Mutating a minibinder against a DUF2795 protein

An arginine at the very end of the target chain marked the edge of this site, offering a positive charge beside a helical surface rich in alanine. The target was a DUF2795 domain-containing protein from Methanomicrobiales, or possibly one domain of it, and the binder was a 68-residue helical minibinder. The structures and binding outcomes described here were all predictions, with no experiment behind them.

Target sequence: MKAGEIEEKETGTTAGLTVRHLSAADLQVNLKGIDYPAGRQDLIDQARKNGASEDVITAIEGFSDRTYHSAADVSTEFGKVR

Starting binder: SKYLELIEDVEASFVIIEQPPDDDESVIEIFKKYSTKELISVMKIVKKEEGIDEKIYNKALSIVRKMN

Predicted complex (target, then binder):
């Protein structure tokens, strides 16, 4: 439990997952080392290589299955699907 | 909230700047959603609260200035 931090969101969005907030910054940290252009599977592979939690993988699995051309492209997609 | 989104976008942009390959165009694309005043205000807060490296912060400032 985070001391002194009030929950900003309490939404569970997938079966069995706890309520927590995945931020755009968290996503970019988990994609460290990615080379663009990258497909959705490339994003998943890089996140797994970086030790991403299943919550991160699940979020990326919700992305459109297309080529991503930049970190901004990924950030925009994340904003759409979350 | 839009303020939370701005905070998260500033944090994400610092990550993009910090980690190779850096990507000024992505940072510009993210920052153009907000005014210069909003960006600088939140960038100062995030820098202080999260201990962002001065080089990273100054790079972000240079990007904001190029947009205006």
């Amino acid at each position: 439990m985070k001391a002194g931090e009030i929950e900003e969101k309490e939404t569970g969005t997938t079966a069995g997952l706890t309520v927590r907030h995945l931020s755009a910054a968290d996503l970019q940290v988990n994609l460290k080392g990615i080379d663009y252009p990258a497909g959705r599977q490339d994003l998943i592979d890089q996140a797994r290589k970086n030790g991403a939690s299943e919550d991160v993988i699940t979020a990326i699995e919700g992305f459109s299955d297309r080529t991503y051309h930049s970190a901004a492209d990924v950030s925009t997609e994340f904003g759409k699907v979350r | 909230s839009k303020y939370l989104e701005l905070i998260e976008d500033v944090e994400a942009s610092f990550v993009i700047i910090e980690q190779p390959p850096d990507d000024d165009e992505s940072v510009i694309e993210i920052f153009k959603k907000y005014s210069t005043k909003e960006l600088i205000s939140v960038m100062k807060i995030v820098k202080k609260e999260e201990g962002i490296d001065e080089k990273i912060y100054n790079k972000a400032l240079s990007i904001v200035r190029k947009m205006n």

In the starting model, the binder's first helix presented Glu8 to the target's His21, Ser23 and Arg82, then laid Ala12, Val15 and Ile16 along the target helix bearing Ala24, Ala25, Gln28 and Val29. Binder Gln19, in the following loop, met target Lys32, while Ser26, Glu29 and Ile30 of the second helix gathered around target Ala72. Every trial mutated the running best, initially this design.

Trial 1. E8S+I16G+I30Q replaced binder Glu8, which hydrogen-bonded to target His21 and formed a salt bridge with Arg82, along with Ile16, which lay against target Gln28 and Ala71, and Ile30, which covered Ala72. Relative to the running best, the mutations greatly weakened the predicted association. No reliable complex emerged. Losing a charge pair and nonpolar surface together was probably too much, though the costs could not be separated.

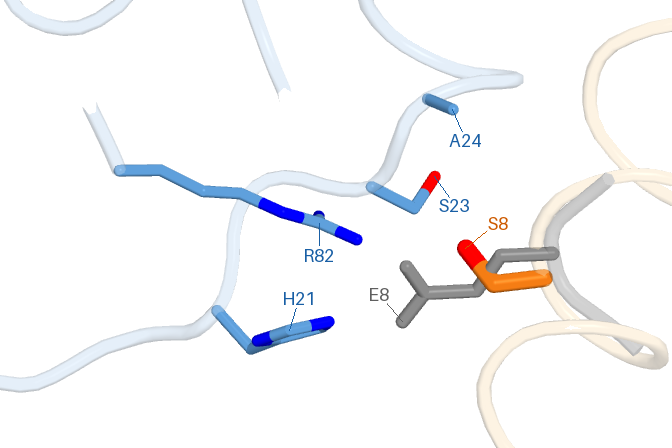
E8S laid onto the earlier pose near target His21, Ser23 and Arg82, with the old side chain gray, the new one orange and target residues blue. The close-ups each come from a single predicted structure, whose polar contacts are dashed; some don't hold up in repeat predictions, and the text doesn't count them.

Trial 2. E11K+Q19R put positive charges at binder Glu11, which grazed target Ala25, and Gln19, which rested on target Lys32. The pair made this a much poorer predicted binder, with no dependable placement. An arginine beside Lys32 may have been repelled, but the charge reversal at position 11 could also have contributed.

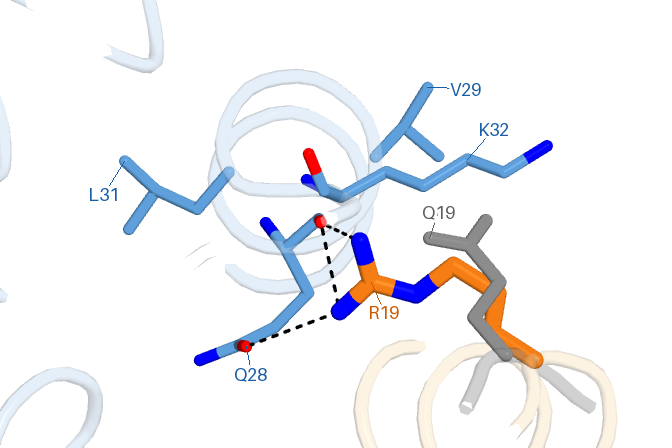
Q19R with target Gln28, Val29, Leu31 and Lys32.

Trial 3. V42A+S62E altered the binder's third and fourth helices, at positions with no steady hold on the target. Predicted binding dropped, and the docking became uncertain. The contacts did not explain this; an indirect effect through the binder's fold was possible.

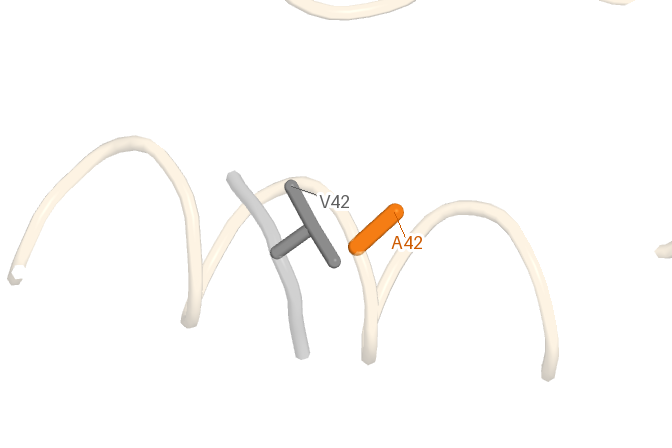
V42A, with no target residue close enough to draw.

Trial 4. L4A+I16V shortened binder Leu4, which brushed the target's own Glu8, and Ile16, which sat against target Gln28 and Ala71. The computed verdict was worse, and the pose was no longer secure. Valine keeps isoleucine's branching but has one carbon fewer, so it may have underfilled that contact, although L4A was not cleared of blame.

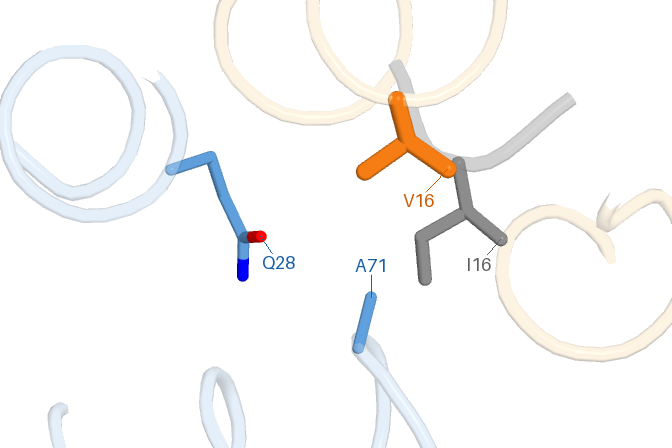
I16V beside target Gln28 and Ala71.

Trial 5. I16M+Q19R exchanged the binder's isoleucine at target Gln28 and Ala71 for methionine, and its glutamine at target Lys32 for arginine. With these in place, the target was predicted to be engaged far worse than by the running best. The model found no settled arrangement. Both trials containing Q19R had now lost heavily, consistent with charge repulsion, but flexible methionine may also have fitted less snugly than isoleucine.

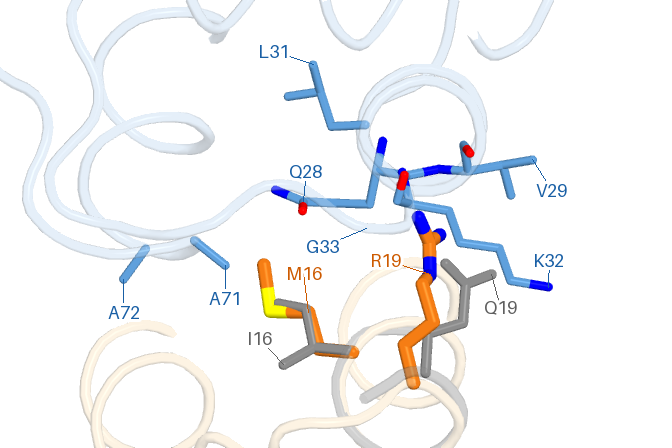
Q19R and I16M laid onto the earlier pose, near target Gln28, Lys32 and Ala71.

Trial 6. Q19M+P21L+E29Y changed binder Gln19, next to target Lys32; Pro21, a loop residue without lasting target contact; and Glu29, which leaned on target Ala72. The set was predicted to reduce affinity sharply, and it yielded no trustworthy pose. Replacing the proline may have loosened the link between the binding helices, or tyrosine may have crowded the interface.

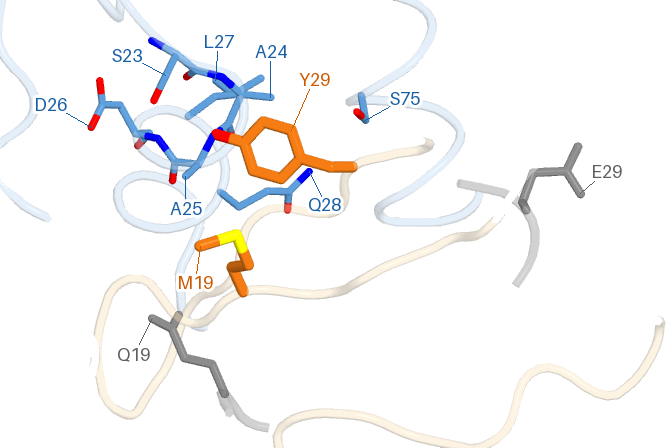
E29Y and Q19M laid onto the earlier pose, with target Ser23 through Gln28 and Ser75.

Trial 7. E8F+E11F+I30S placed aromatic rings at binder Glu8, the partner of target His21 and Arg82, and Glu11, near target Ala25, while shrinking Ile30 over target Ala72. The modelled association weakened greatly, leaving the binder's position unresolved. Phenylalanine cannot supply a carboxylate's hydrogen bond or salt bridge, and serine offers little nonpolar surface, so the added grease probably came in the wrong place.

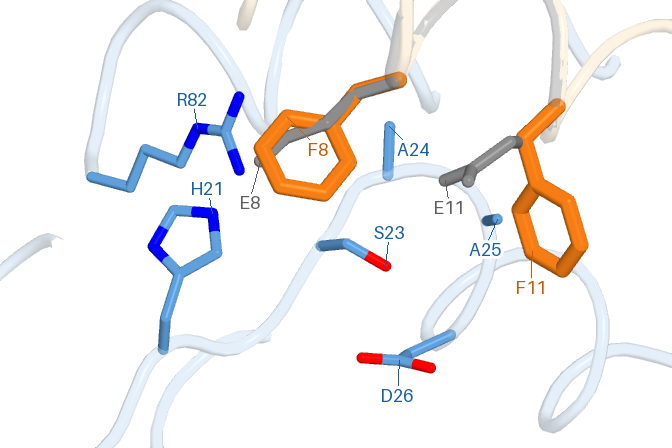
E8F and E11F laid onto the earlier pose, near target His21, Ala25 and Arg82.

Trial 8. E11V+V15N+I30F mutated binder Glu11, at the fringe of target Ala25; Val15, which pressed against target Gln28 and Val29; and Ile30, on target Ala72. The result was expected to be a far poorer binder, and no convincing complex formed. Asparagine would have put a polar amide against a valine, while phenylalanine may have been the wrong shape for position 30.

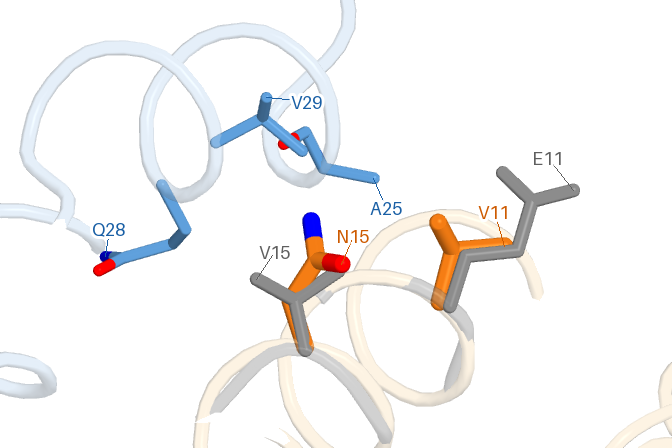
V15N and E11V laid onto the earlier pose, with target Ala25, Gln28 and Val29.

Trial 9. I17L+D24K+E50K changed a residue in each of the binder's first three helices, none in steady contact with the target. Predicted binding rose, and this variant became the running best. The new side chains also stayed off the target, but the pose shifted. Altered helix packing or a less negative net charge might have reseated the binder; the contacts did not say which mutation mattered.

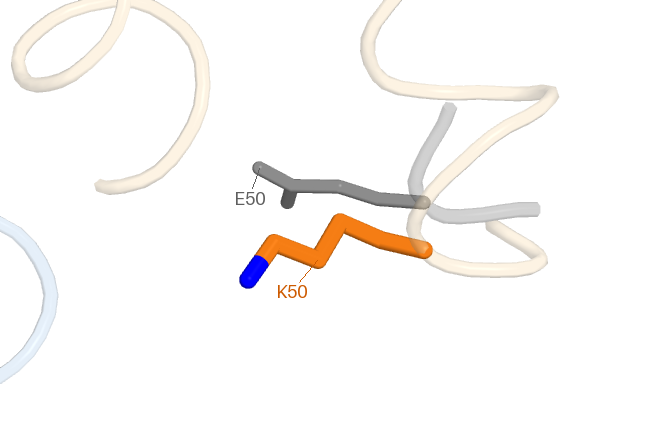
E50K, with no target residue within drawing distance.

Trial 10. D9N+V42A neutralized binder Asp9, which skimmed target Ala24, and trimmed Val42, away from the interface. The computed call was better, and both mutations were carried forward. Asn9 lightly touched target Ala24 and Ser75, and binder Glu11 now settled against Ala25. A neutral amide may have been easier to hold at the rim than a carboxylate. V42A had also appeared in trial 3, so that loss probably reflected S62E or the different background.

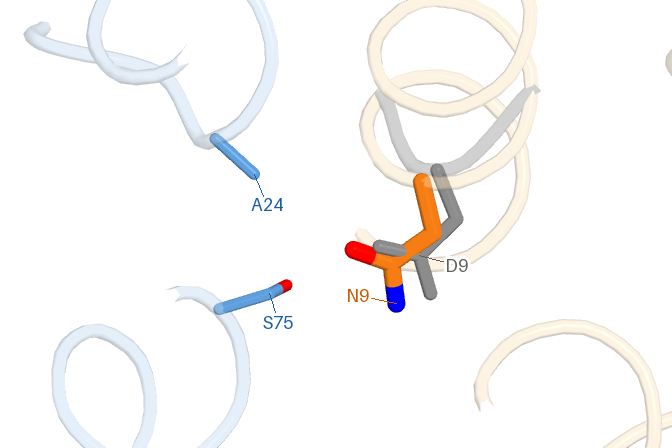
D9N beside target Ala24 and Ser75.

Trial 11. A12R+D23E+K33N replaced binder Ala12, nestled against target Ala24 and Ala25; Asp23, loosely touching target Ser70 and Ala71; and Lys33, just reaching target Thr76. The target was engaged far worse in the prediction, with no credible docking. A12R was the likeliest cause, since helices meeting alanine to alanine leave little room for a long, charged side chain.

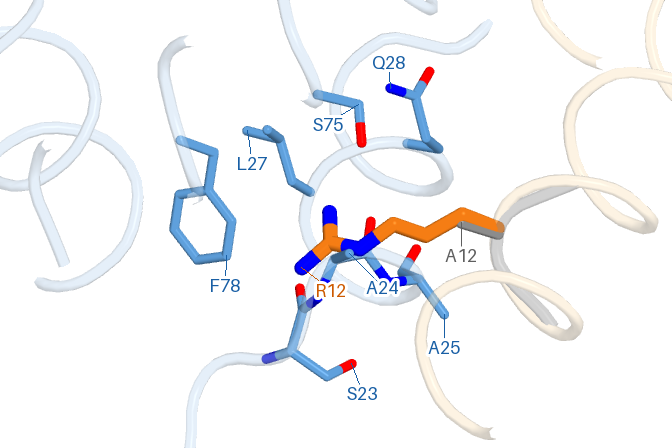
A12R laid onto the earlier pose, among target Ala24, Ala25, Gln28 and Ser75.

Trial 12. I7K+S13G+I45E gave charges to two binder isoleucines and removed the side chain of Ser13; none had kept contact with the target. The set was predicted to enhance affinity and became the running best. The new residues made no lasting target contacts either, but binder Ile30 now reached target Ser75 as well as Ala72. A small adjustment of the helices may have allowed this, though no single mutation could be credited.

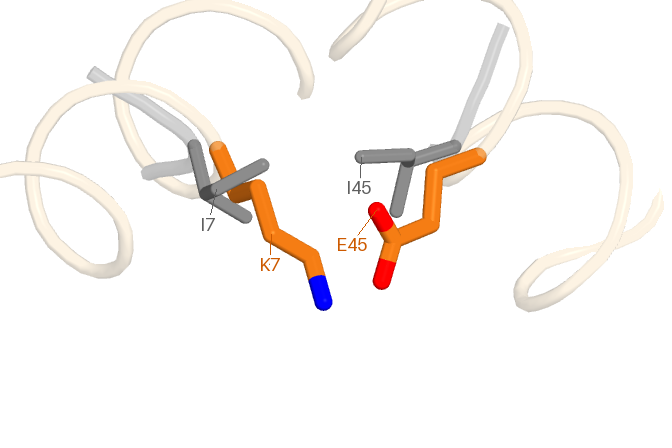
I7K and I45E, with no target residue near enough to show.

Trial 13. K2Y+S41E changed binder Lys2 and Ser41, both clear of the target. Relative to the running best, the predicted association was essentially unaltered, and the pair was not kept. Neither replacement found a target partner, which probably explained the indifference.

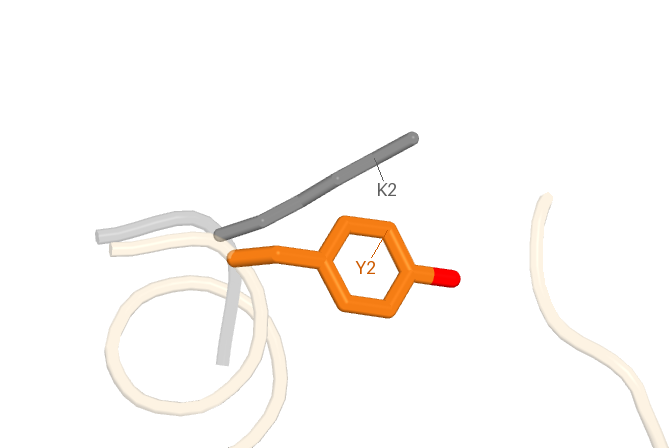
K2Y, with no target residue close enough to draw.

Trial 14. E5L+K44E replaced binder Glu5 and Lys44, neither a regular part of the interface. This made a roughly equivalent predicted binder, so the running best stood. Leu5 grazed target Arg82, apparently too lightly to matter, and Glu44 remained out of contact.

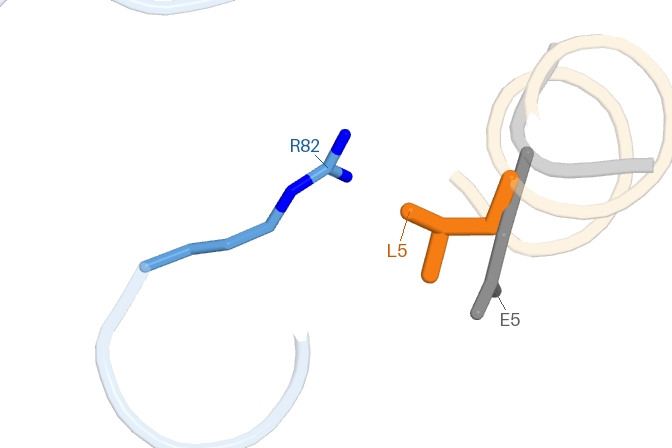
E5L near target Arg82.

Trial 15. E25K+I28A+S41E altered Glu25 and Ile28 in the binder's second helix and Ser41 in its third, none steadily touching the target. Computed binding stayed about level, and the mutations were dropped. The replacements also made no stable contact, suggesting that even a binding helix could tolerate change away from its contact face.

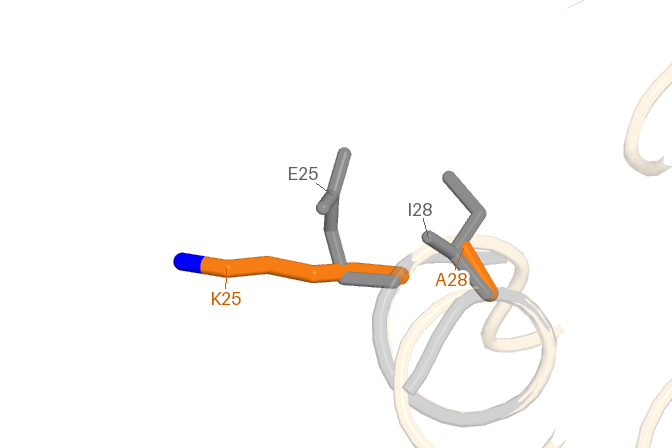
E25K and I28A, with no target residue in range.

Trial 16. E8N+S26V mutated binder Glu8, which held target His21, Ser23 and Arg82, and Ser26, which fitted against target Ala71 and Ala72 and hydrogen-bonded to their backbone. The predicted verdict was far worse, without a well-defined pose. Asparagine is shorter than glutamate and uncharged, and valine has no hydroxyl, so both polar anchors were probably compromised.

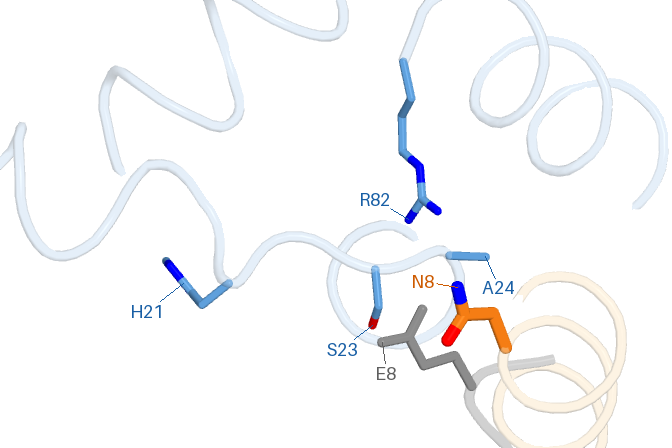
E8N with target His21, Ser23, Ala24 and Arg82.

Trial 17. Q19Y+D23W+S26Y introduced aromatics at binder Gln19, on target Lys32; Asp23, near target Ser70 and Ala71; and Ser26, at the backbone of Ala71 and Ala72. The modelled engagement was much worse than for the running best, and the binder could not be placed reliably. Tyrosine has a hydroxyl, but likely held it too far out to replace serine's, and the other rings may have added crowding.

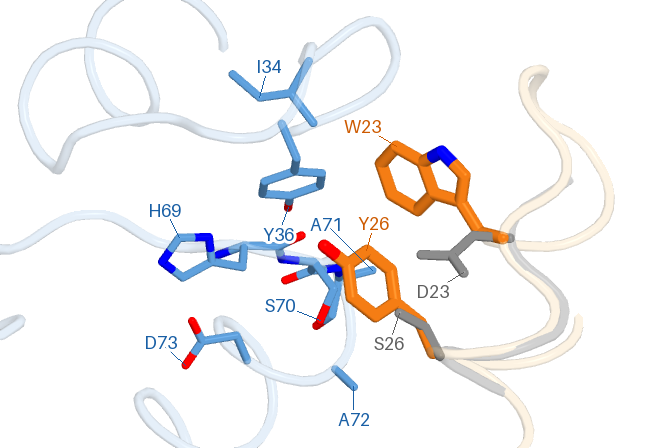
S26Y and D23W laid onto the earlier pose, near target Ser70, Ala71 and Ala72.

Trial 18. A12K+I30V lengthened binder Ala12, opposite target Ala24 and Ala25, and shortened Ile30, which spanned target Ala72 and Ser75. The pair was predicted to be strongly affinity-reducing, and the complex lost definition. Lysine, like arginine earlier, was probably too large for position 12, while valine may have thinned the packing at position 30.

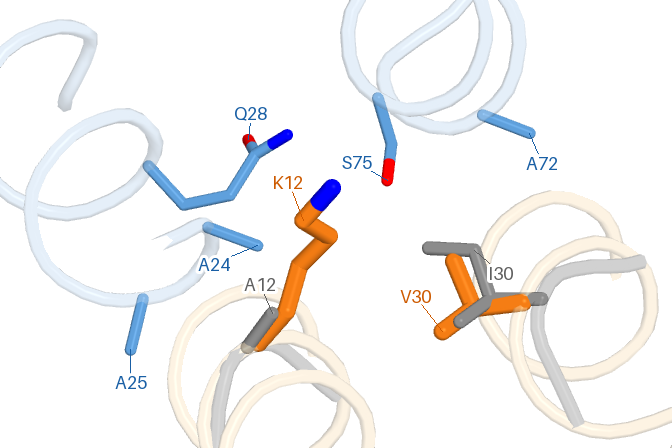
A12K and I30V laid onto the earlier pose, with target Ala24, Ala25, Ala72 and Ser75.

Trial 19. E8R+Q19P+E29Q reversed the charge of binder Glu8, paired with target Arg82, put proline in place of Gln19 at target Lys32, and neutralized Glu29 at target Ala72. The predicted association weakened greatly, and no firm pose remained. Arginine facing Arg82 would have turned attraction into repulsion, and proline may have distorted the loop.

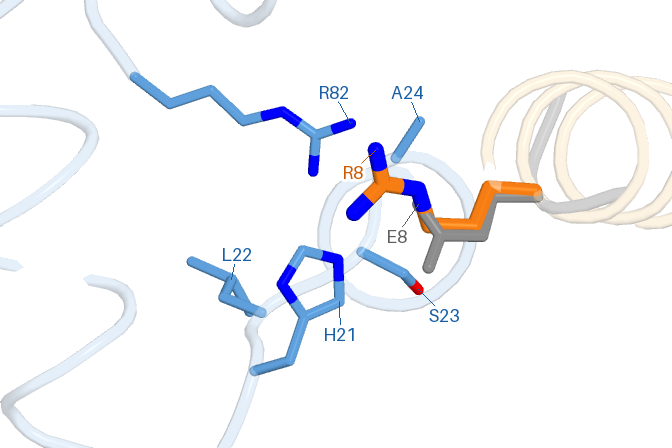
E8R laid onto the earlier pose, near target His21, Ser23 and Arg82.

The best design overall came from trial 12 and carried I7K+D9N+S13G+I17L+D24K+V42A+I45E+E50K. It was predicted to bind far better than the starting design, through a confidently modelled interface that also included a salt bridge from binder Glu18 to target Lys32.

Final binder: SKYLELKENVEAGFVILEQPPDDKESVIEIFKKYSTKELISAMKEVKKEKGIDEKIYNKALSIVRKMN

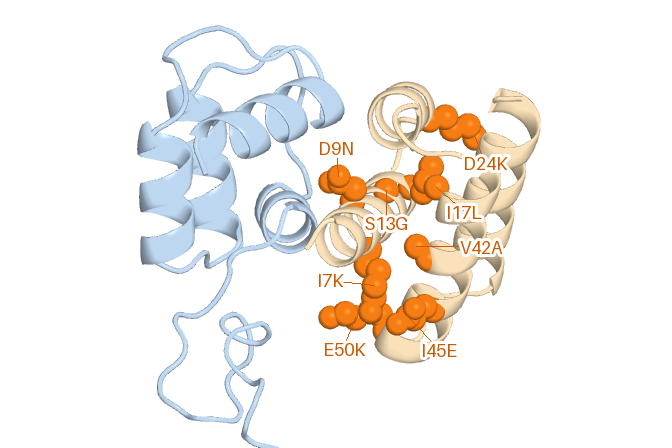
The final complex, with the target pale blue, the binder pale orange and side chains that differ from the start as orange spheres.

The predictions favored keeping the original contact face and tuning the binder around it, since every retained mutation lay outside the interface or at its rim. Mutations always came in groups, so the preferences at individual positions were inferences.

On the binder's first helix, the models favored glutamate at position 8 for target His21 and Arg82, alanine at 12 against Ala24 and Ala25, valine at 15 against Gln28 and Val29, and isoleucine at 16 against Gln28 and Ala71. Binder Glu11 added packing at target Ala25, and Glu18 and Gln19 attended to Lys32. On the second helix, they favored a small hydroxyl at 26 for the backbone of target Ala71 and Ala72, with Glu29 against Ala72 and Ile30 across Ala72 and Ser75. The changes to avoid, by these predictions, were positive charge facing target Arg82 or Lys32, bulk at binder positions 12 and 26, and polar, smaller or differently shaped substitutes for the branched side chains at 15, 16 and 30.